A histidine, flanked by a tryptophan and a phenylalanine in a surface loop, marked the binding site on a Crp family transcriptional regulator from Methylacidiphilum. A 73-residue minibinder set its C-terminal end against this loop and laid its first helix along the target's helices.

Target sequence: MNLLELQLSEHPFLKGIKEEYIKKLSTIASHVSYKAQGYLFWEGQKADQFFLIQKGFIALECYFPDRGVRTLQTISAGHVVGWSWICPPFLWHFSARVIEPVDALVFDALQLRQMMEEDHSLGYELTKRIIPLILERLQATRLQFLDIYGQPHAD

Starting binder: HSVYKDFHALIMDLVEEHINSLDFSGDDRRELHDYVALMRELGEDPEDEEIAARLQEAFRASPVIKLVFLVLE

Co-folded model of the target and the binder:
Amino acid sequence: MNLLELQLSEHPFLKGIKEEYIKKLSTIASHVSYKAQGYLFWEGQKADQFFLIQKGFIALECYFPDRGVRTLQTISAGHVVGWSWICPPFLWHFSARVIEPVDALVFDALQLRQMMEEDHSLGYELTKRIIPLILERLQATRLQFLDIYGQPHAD
Amino acid sequence: HSVYKDFHALIMDLVEEHINSLDFSGDDRRELHDYVALMRELGEDPEDEEIAARLQEAFRASPVIKLVFLVLE
């Protein structure tokens, strides 16, 4: 197992996955470093990457017409970011700003989708790992919903 | 049968269940369900530029949609 394969196998998102799948995923992955105040991606641009975060901090930002740019969530080591490649029209919903220098394992999303379609066992394995993370995000937004949506009682 | 389409449909089901579990106003709930319906339609025909443009404009203009669809990042 080479260094990239070891890094992939140790990331929480891929923990316990078959070594066969690590070898396949390593053919479309690379290690990338990002400087503070740079961006992984920008809202509205083509969502063509998927990120496993190894180190650093990221702020997910969105523009609101009446409030400007707001930070809605932060992402740190051991987590993943960039789900917009799953859903058409495959455009980033949020911008990802680097707060503290980031090390990430980065996949080309087009190649990842192709691999999932060519190897259905791998495809459904990744699906099974992504679903709980989405549920976790949905529960987190429930708290944000109560804070924002329930605020205007000043009548 | 597509792994991608199965996955996309499952995500849409989870999001709709989430929307239904929250105490949205009738107008906001209708807006959210209309958005999901467009997402499902685009999932079946990803090359439909008109639906893609409608999704993008709705997302840009709606705080409620942004809050619910944070899960997509």
């Amino acid at each position: 197992m080479n260094l990239l394969e070891l890094q992939l196998s140790e990331h929480p998102f891929l923990k316990g996955i078959k070594e066969e799948y690590i070898k396949k995923l390593s053919t479309i992955a690379s290690h990338v470093s990002y400087k503070a105040q740079g961006y992984l991606f920008w809202e509205g641009q083509k969502a063509d990457q998927f990120f496993l975060i190894q180190k650093g901090f990221i702020a997910l930002e969105c523009y609101f017409p009446d409030r400007g740019v707001r930070t809605l969530q932060t992402i740190s080591a051991g987590h993943v970011v960039g789900w917009s490649w799953i859903c058409p029209p495959f455009l980033w919903h949020f911008s990802a700003r680097v707060i503290e220098p980031v090390d990430a394992l980065v996949f080309d999303a087009l190649q990842l989708r192709q691999m999932m379609e060519e190897d259905h066992s791998l495809g459904y394995e990744l699906t099974k790992r992504i679903i709980p993370l989405i549920l976790e995000r949905l529960q987190a937004t429930r708290l944000q919903f109560l804070d924002i949506y329930g605020q205007p009682h000043a009548d | 049968h597509s792994v991608y389409k199965d996955f996309h449909a499952l995500i849409m089901d989870l999001v709709e269940e989430h929307i239904n579990s929250l105490d949205f106003s009738g107008d906001d709930r209708r807006e959210l369900h209309d958005y999901v319906a467009l997402m499902r339609e685009l999932g079946e025909d990803p090359e439909d530029e008109e639906i893609a443009a409608r999704l993008q404009e709705a997302f840009r203009a709606s705080p409620v949609i942004k809050l619910v669809f944070l899960v997509l990042e």

All structures and outcomes described here were computed predictions, with no experiment to confirm them. Each candidate was built from and compared with the working design, meaning the best one so far.

## Candidate 1

Phe24Arg, Asp28Asn and Leu72Pro together scored far below the starting design. The binder's Leu72 had formed backbone hydrogen bonds with target Trp83 and Ser84. Proline, which has no amide hydrogen to donate, lost the link to Ser84, while Asn28 lost aspartate's hydrogen bond to target Tyr149. Either loss may have mattered, and the start remained the working design.

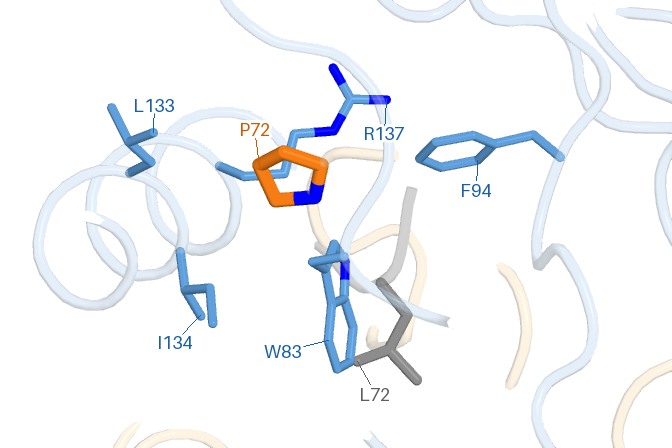
Leu72Pro near target Trp83 and Arg137, with the old binder overlaid on the new pose, the old side chain gray, the new one orange and target residues blue. These views use one predicted model apiece and draw its polar contacts as dashes; the description keeps to bonds found in a majority of the models.

## Candidate 2

Tyr4Met, Leu10Arg and Leu70Val were predicted to stabilize the complex. In helix 1, Met4 gave up tyrosine's hydrogen bond to target Ile86 and its contact with Phe90, but added packing against Trp85, Met116 and Glu117. A flexible nonpolar chain may have fitted that patch better. Arg10 only grazed target Ile131, where leucine had packed, and Val70 in helix 4 kept leucine's partners. No change could be credited alone, and all three entered the working design.

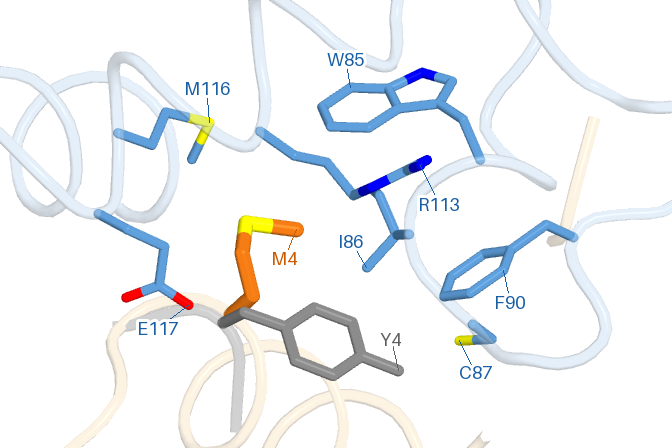
Tyr4Met among target Trp85, Ile86, Arg113, Met116 and Glu117.

## Candidate 3

Arg10Ile scored level with the working design and was not kept. Isoleucine restored packing against target Ile131, but the binder's Phe7 and Leu14 lost touch with that same residue, so the effects may have cancelled.

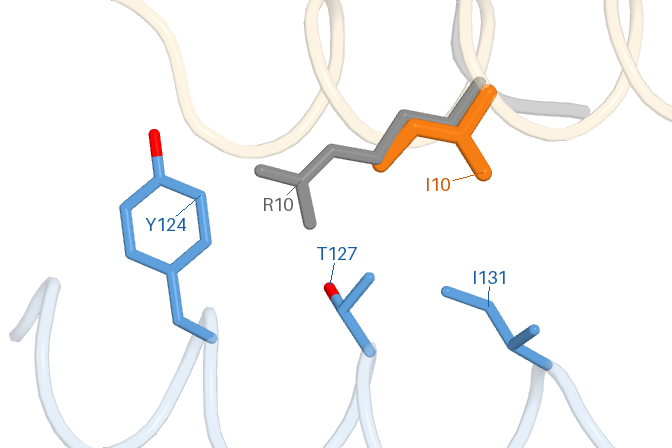
Arg10Ile beside target Tyr124, Thr127 and Ile131.

## Candidate 4

With Phe7Ser, Val68His and Val71Tyr, predicted binding was about the same. Ser7 exchanged phenylalanine's broad hydrophobic contact for a hydrogen bond and packing at target Thr127. In helix 4, His68 settled against target Thr141, and Tyr71 stayed on Ile134 and Leu138 while its backbone bonded to Trp83. Gains there may have masked a loss at position 7. None was retained.

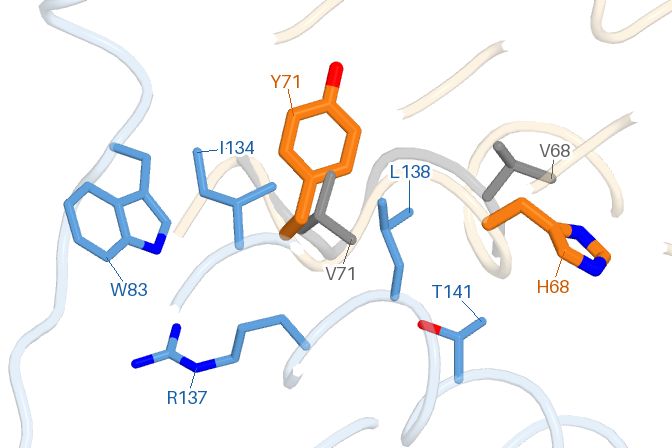
Val71Tyr and Val68His near target Trp83, Ile134, Leu138 and Thr141.

## Candidate 5

Ser25Lys made no appreciable difference to predicted stability and was set aside. This loop serine had only brushed target Asp155, and lysine found no lasting partner. An opposite charge nearby was not enough to produce a salt bridge.

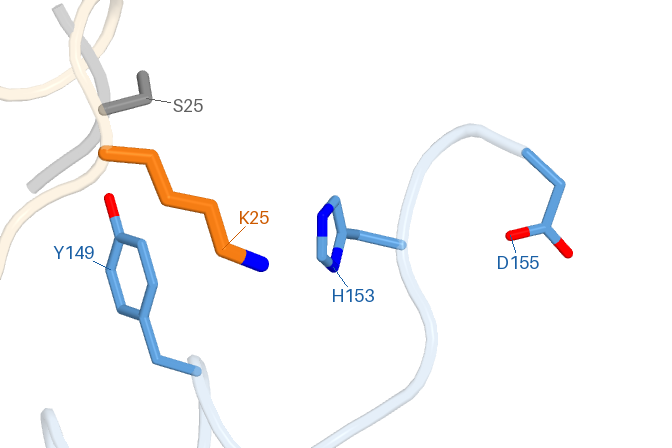
Ser25Lys with target Tyr149, His153 and Asp155.

## Candidate 6

The combination of Ser2Tyr, Val3Arg and Val71Glu scored on a par with the working design. Tyr2 took over the packing against target His120 and Gly123 that position 3 gave up. Glu71 lost valine's contact with target Ile134 but formed hydrogen bonds to Gln73 and Thr141. The contacts seemed to have been redistributed without net benefit, and the working design stood.

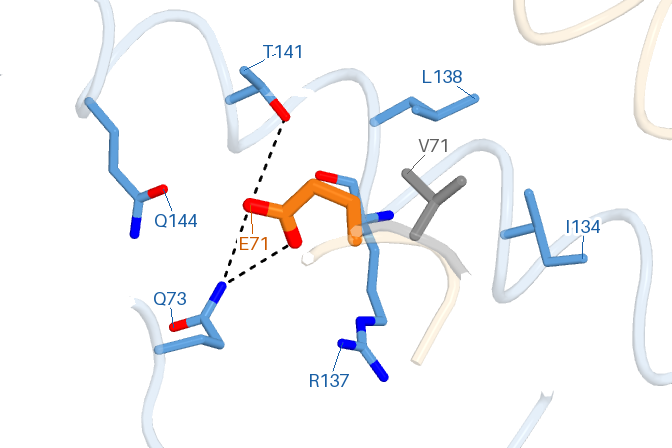
Val71Glu among target Gln73, Arg137, Leu138 and Thr141.

## Candidate 7

Val3Tyr, Leu22Trp and Ser25His were predicted neither to boost nor to diminish binding. Tyr3 added hydrogen bonds to target Thr127 and the backbone of Gly123 and Tyr124. Trp22 reached target Thr141 as well as Arg142, while His25 had no stable contact. New hydrogen bonds often just replace bonds to water, which may explain the tie. The changes were dropped.

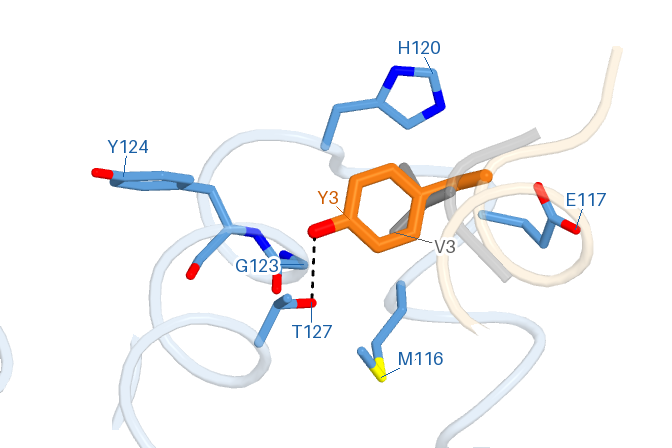
Val3Tyr near target His120, Gly123, Tyr124 and Thr127.

## Candidate 8

Phe69Val left predicted stability essentially unchanged. In helix 4, phenylalanine had merely skimmed target Phe94, whereas valine rested on both His93 and Phe94. Binder residues 24, 25 and 28 also regained contact with target Tyr149. The contacts did not explain why this brought no advantage, and Phe69 stayed.

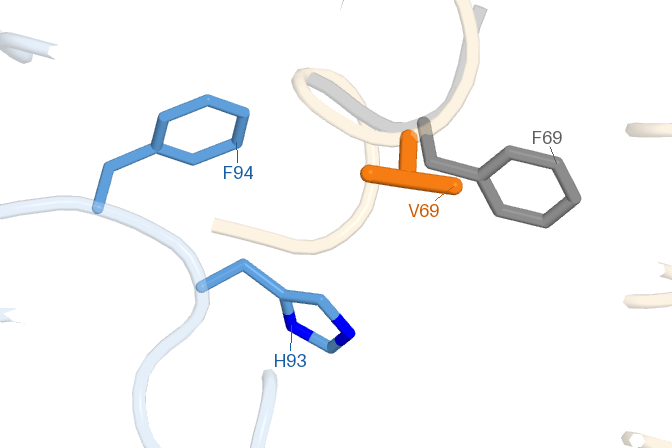
Phe69Val beside target His93 and Phe94.

## Candidate 9

His8Ile, Leu72Gln and Glu73Gln were predicted to diminish binding. The binder's terminal Glu73 had lain among target Phe41, Leu60, Trp92, His93 and Phe94, hydrogen bonding to Ser84 and the His93 backbone. Gln73 lost those bonds and much of the aromatic packing, suggesting that the pocket preferred a carboxylate to a neutral amide. Gln72 also lost a backbone bond to target Trp83, and Ile8 traded target Pro88 for Ile86, so the cause was not isolated. None was carried forward.

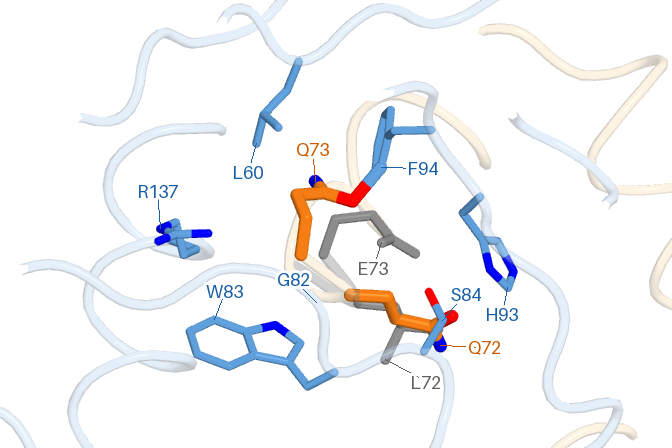
Glu73Gln and Leu72Gln near target Gly82, Ser84, His93 and Phe94.

## Candidate 10

A candidate bearing Leu42Val, Lys66Tyr and Glu73Tyr scored below the working design and was discarded. Tyr73, perhaps too bulky for the pocket, kept only a backbone bond to target Ser84 and contact with His93. Tyr66 lacked lysine's salt bridge to target Glu43, and the shorter Val42 no longer reached target Pro89. That salt bridge had also vanished in candidates that tied, making position 73 the likelier cause.

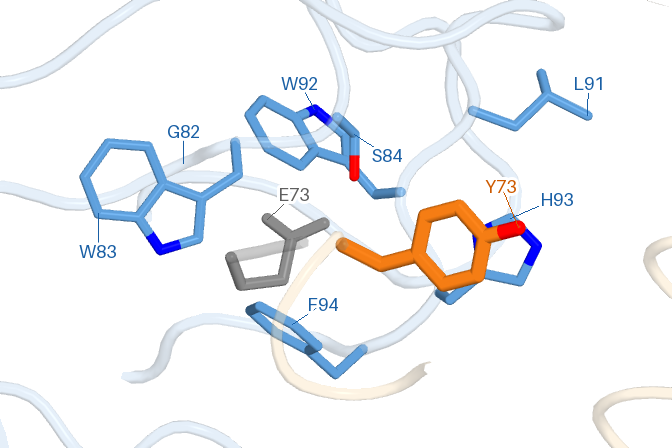
Glu73Tyr with target Ser84, Trp92, His93 and Phe94.

## Candidate 11

Phe7Leu was predicted to boost binding. Leucine kept this helix 1 position against target Ile86, Thr127, Ile130 and Ile131, giving up only Met116. Farther along the helix, Leu14 gained contact with target Ile134, and His18 bonded to the backbone of target Leu138. A smaller but still hydrophobic side chain may have let the helix seat better. Leu7 joined the working design.

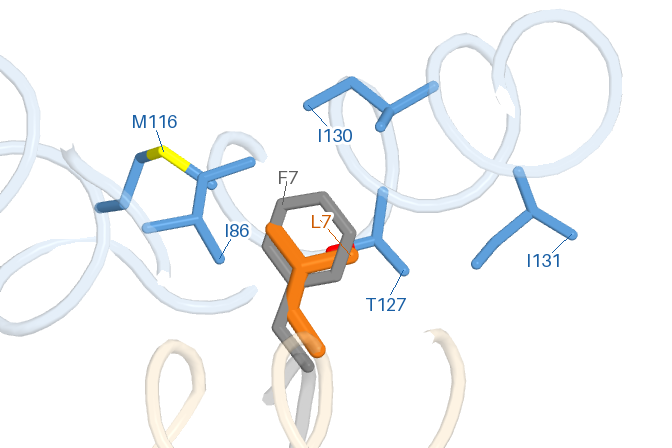
Phe7Leu among target Ile86, Met116, Thr127, Ile130 and Ile131.

## Candidate 12

Together, Tyr35Arg, Pro46Glu and Val70Leu were predicted to destabilize the complex severely. Glu46 gained a salt bridge to target Arg113, Leu70 swapped target Gln73 for Leu60, and Arg35 lost tyrosine's faint contact with target His93. Meanwhile, binder Met39 left target Cys87, and binder Phe59 left target Cys62 and Phe94. Removing a rigid loop proline, replacing an aromatic residue or enlarging position 70 could each have shifted the helices. All were rejected.

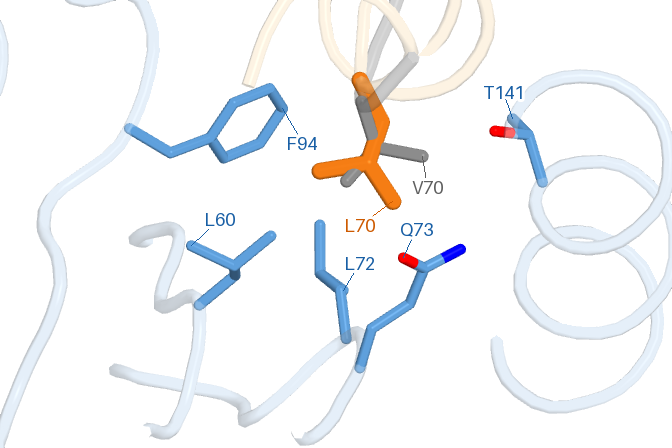
Val70Leu near target Leu60, Leu72, Gln73, Phe94 and Thr141.

## Candidate 13

Met4Ile, Leu72Ile and Glu73Asp scored about even with the working design and were not adopted. Asp73 preserved the hydrogen bonds to target Ser84 and the His93 backbone, consistent with the carboxylate mattering more than its reach. Ile72 maintained the backbone pairing with target Trp83 and Ser84. Ile4 lost target Trp85 and Ile86 but held Arg113, Met116 and Glu117.

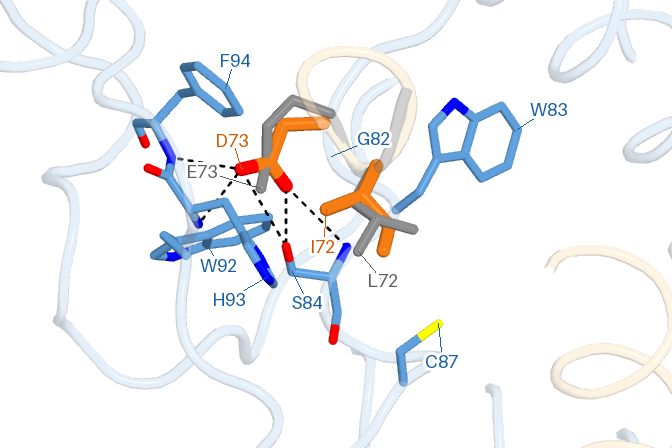
Glu73Asp and Leu72Ile beside target Trp83, Ser84, Trp92, His93 and Phe94.

## Candidate 14

Leu7Lys, Leu55Lys and Leu67His diminished predicted binding. Lys7 lost leucine's packing against target Ile130 and Ile131, plausibly because a charge was poorly suited to that nonpolar surface. New hydrogen bonds, from Lys55 to target His93 and from His67 to target Tyr149, did not prevent the decline, and those changes may have had costs of their own. The working design was unaltered.

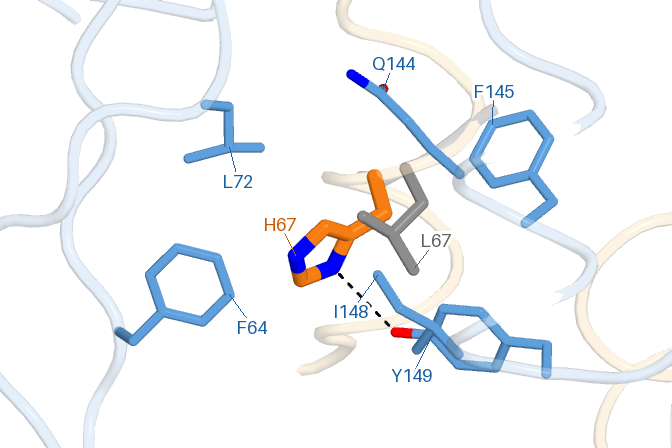
Leu67His among target Phe64, Leu72, Phe145 and Tyr149.

## Candidate 15

For Val70Ile, the prediction was a tie, so valine stayed. Isoleucine kept all of valine's contacts, with target Leu72, Gln73, Phe94 and Thr141, and added Leu60. The pocket appeared to accept either beta-branched residue without rewarding the extra carbon.

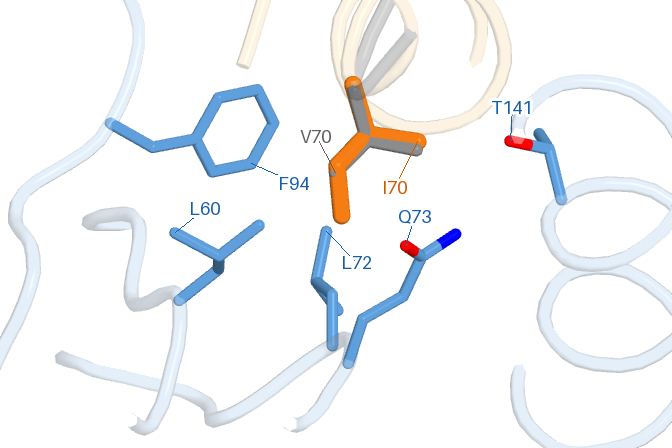
Val70Ile with target Leu60, Leu72, Gln73, Phe94 and Thr141.

## Candidate 16

His18Asn, Glu57Ala and Leu67Gln had little net effect on predicted stability. Asn18 hydrogen bonded to target Arg142 instead of the Leu138 backbone, and Gln67 traded packing against target Leu72 for a bond to Tyr149. Position 57 made no lasting contact in either form. These exchanges apparently balanced, and none was kept.

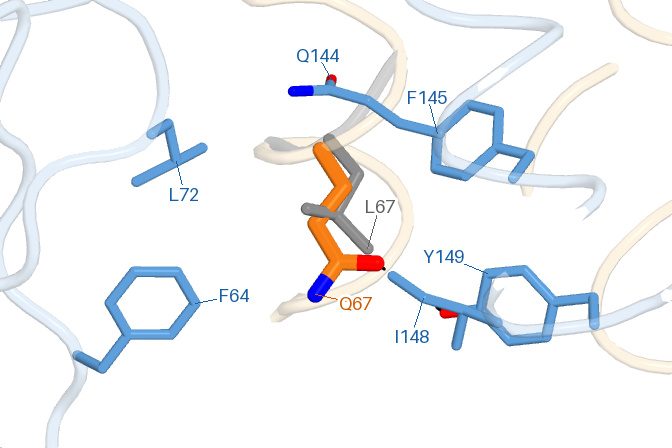
Leu67Gln near target Leu72, Phe145 and Tyr149.

## Candidate 17

With Leu7Asp, Arg10Thr and Pro63Val, the binder scored far below the working design. Asp7 bonded to target Thr127 but abandoned Ile86, Ile130 and Ile131, and binder Leu14 and His18 lost contacts too. Thr10 still touched target Ile131, while Val63 lost proline's contact with target Tyr149. A charge against the hydrophobic patch probably loosened helix 1, though the other changes may have contributed. The set was discarded.

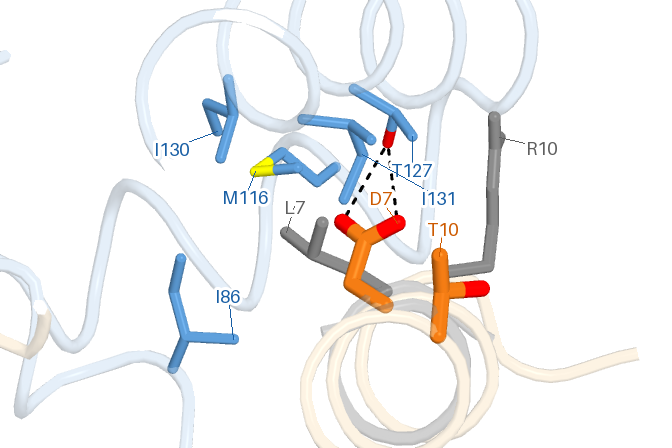
Leu7Asp and Arg10Thr beside target Ile86, Thr127, Ile130 and Ile131.

## What the predictions favored

The best design was candidate 11, which carried Tyr4Met, Phe7Leu, Leu10Arg and Leu70Val. It scored far above the start, and its interface was modelled with confidence.

Final binder: HSVMKDLHARIMDLVEEHINSLDFSGDDRRELHDYVALMRELGEDPEDEEIAARLQEAFRASPVIKLVFVVLE

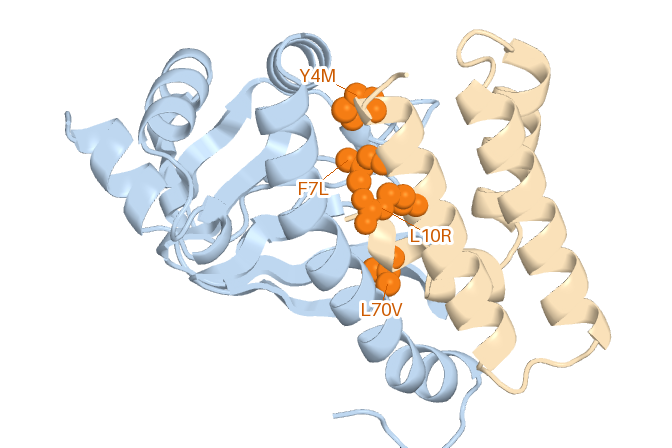
The whole final complex, with the target pale blue, the binder pale orange and side chains that differ from the start as orange spheres.

Along helix 1, the predictions favored hydrophobic side chains against target Ile86, Met116, Ile130, Ile131 and Ile134, supplied by binder Met4, Leu7, Ile11 and Leu14. Leucine at position 7 had the clearest support, as the only change to help on its own. Serine there was tolerated in one combination, whereas both candidates with a charge there scored lower.

At the binder's other end, the predictions favored valine or isoleucine at position 70, a residue such as leucine or isoleucine at 72 that preserved backbone pairing with target Trp83 and Ser84, and glutamate or aspartate at 73. These preferences were inferred mostly from combined changes. Between the two ends, binder Met39 and Phe59 were never varied, but lost contacts in candidates that fell behind.

Changes at binder positions 3, 25 and 69 offered little, even when they added contacts. The choices to avoid, as far as the predictions showed, were a charge at 7, proline at 72, an amide or aromatic ring at 73, and the combination of Arg35, Glu46 and Leu70.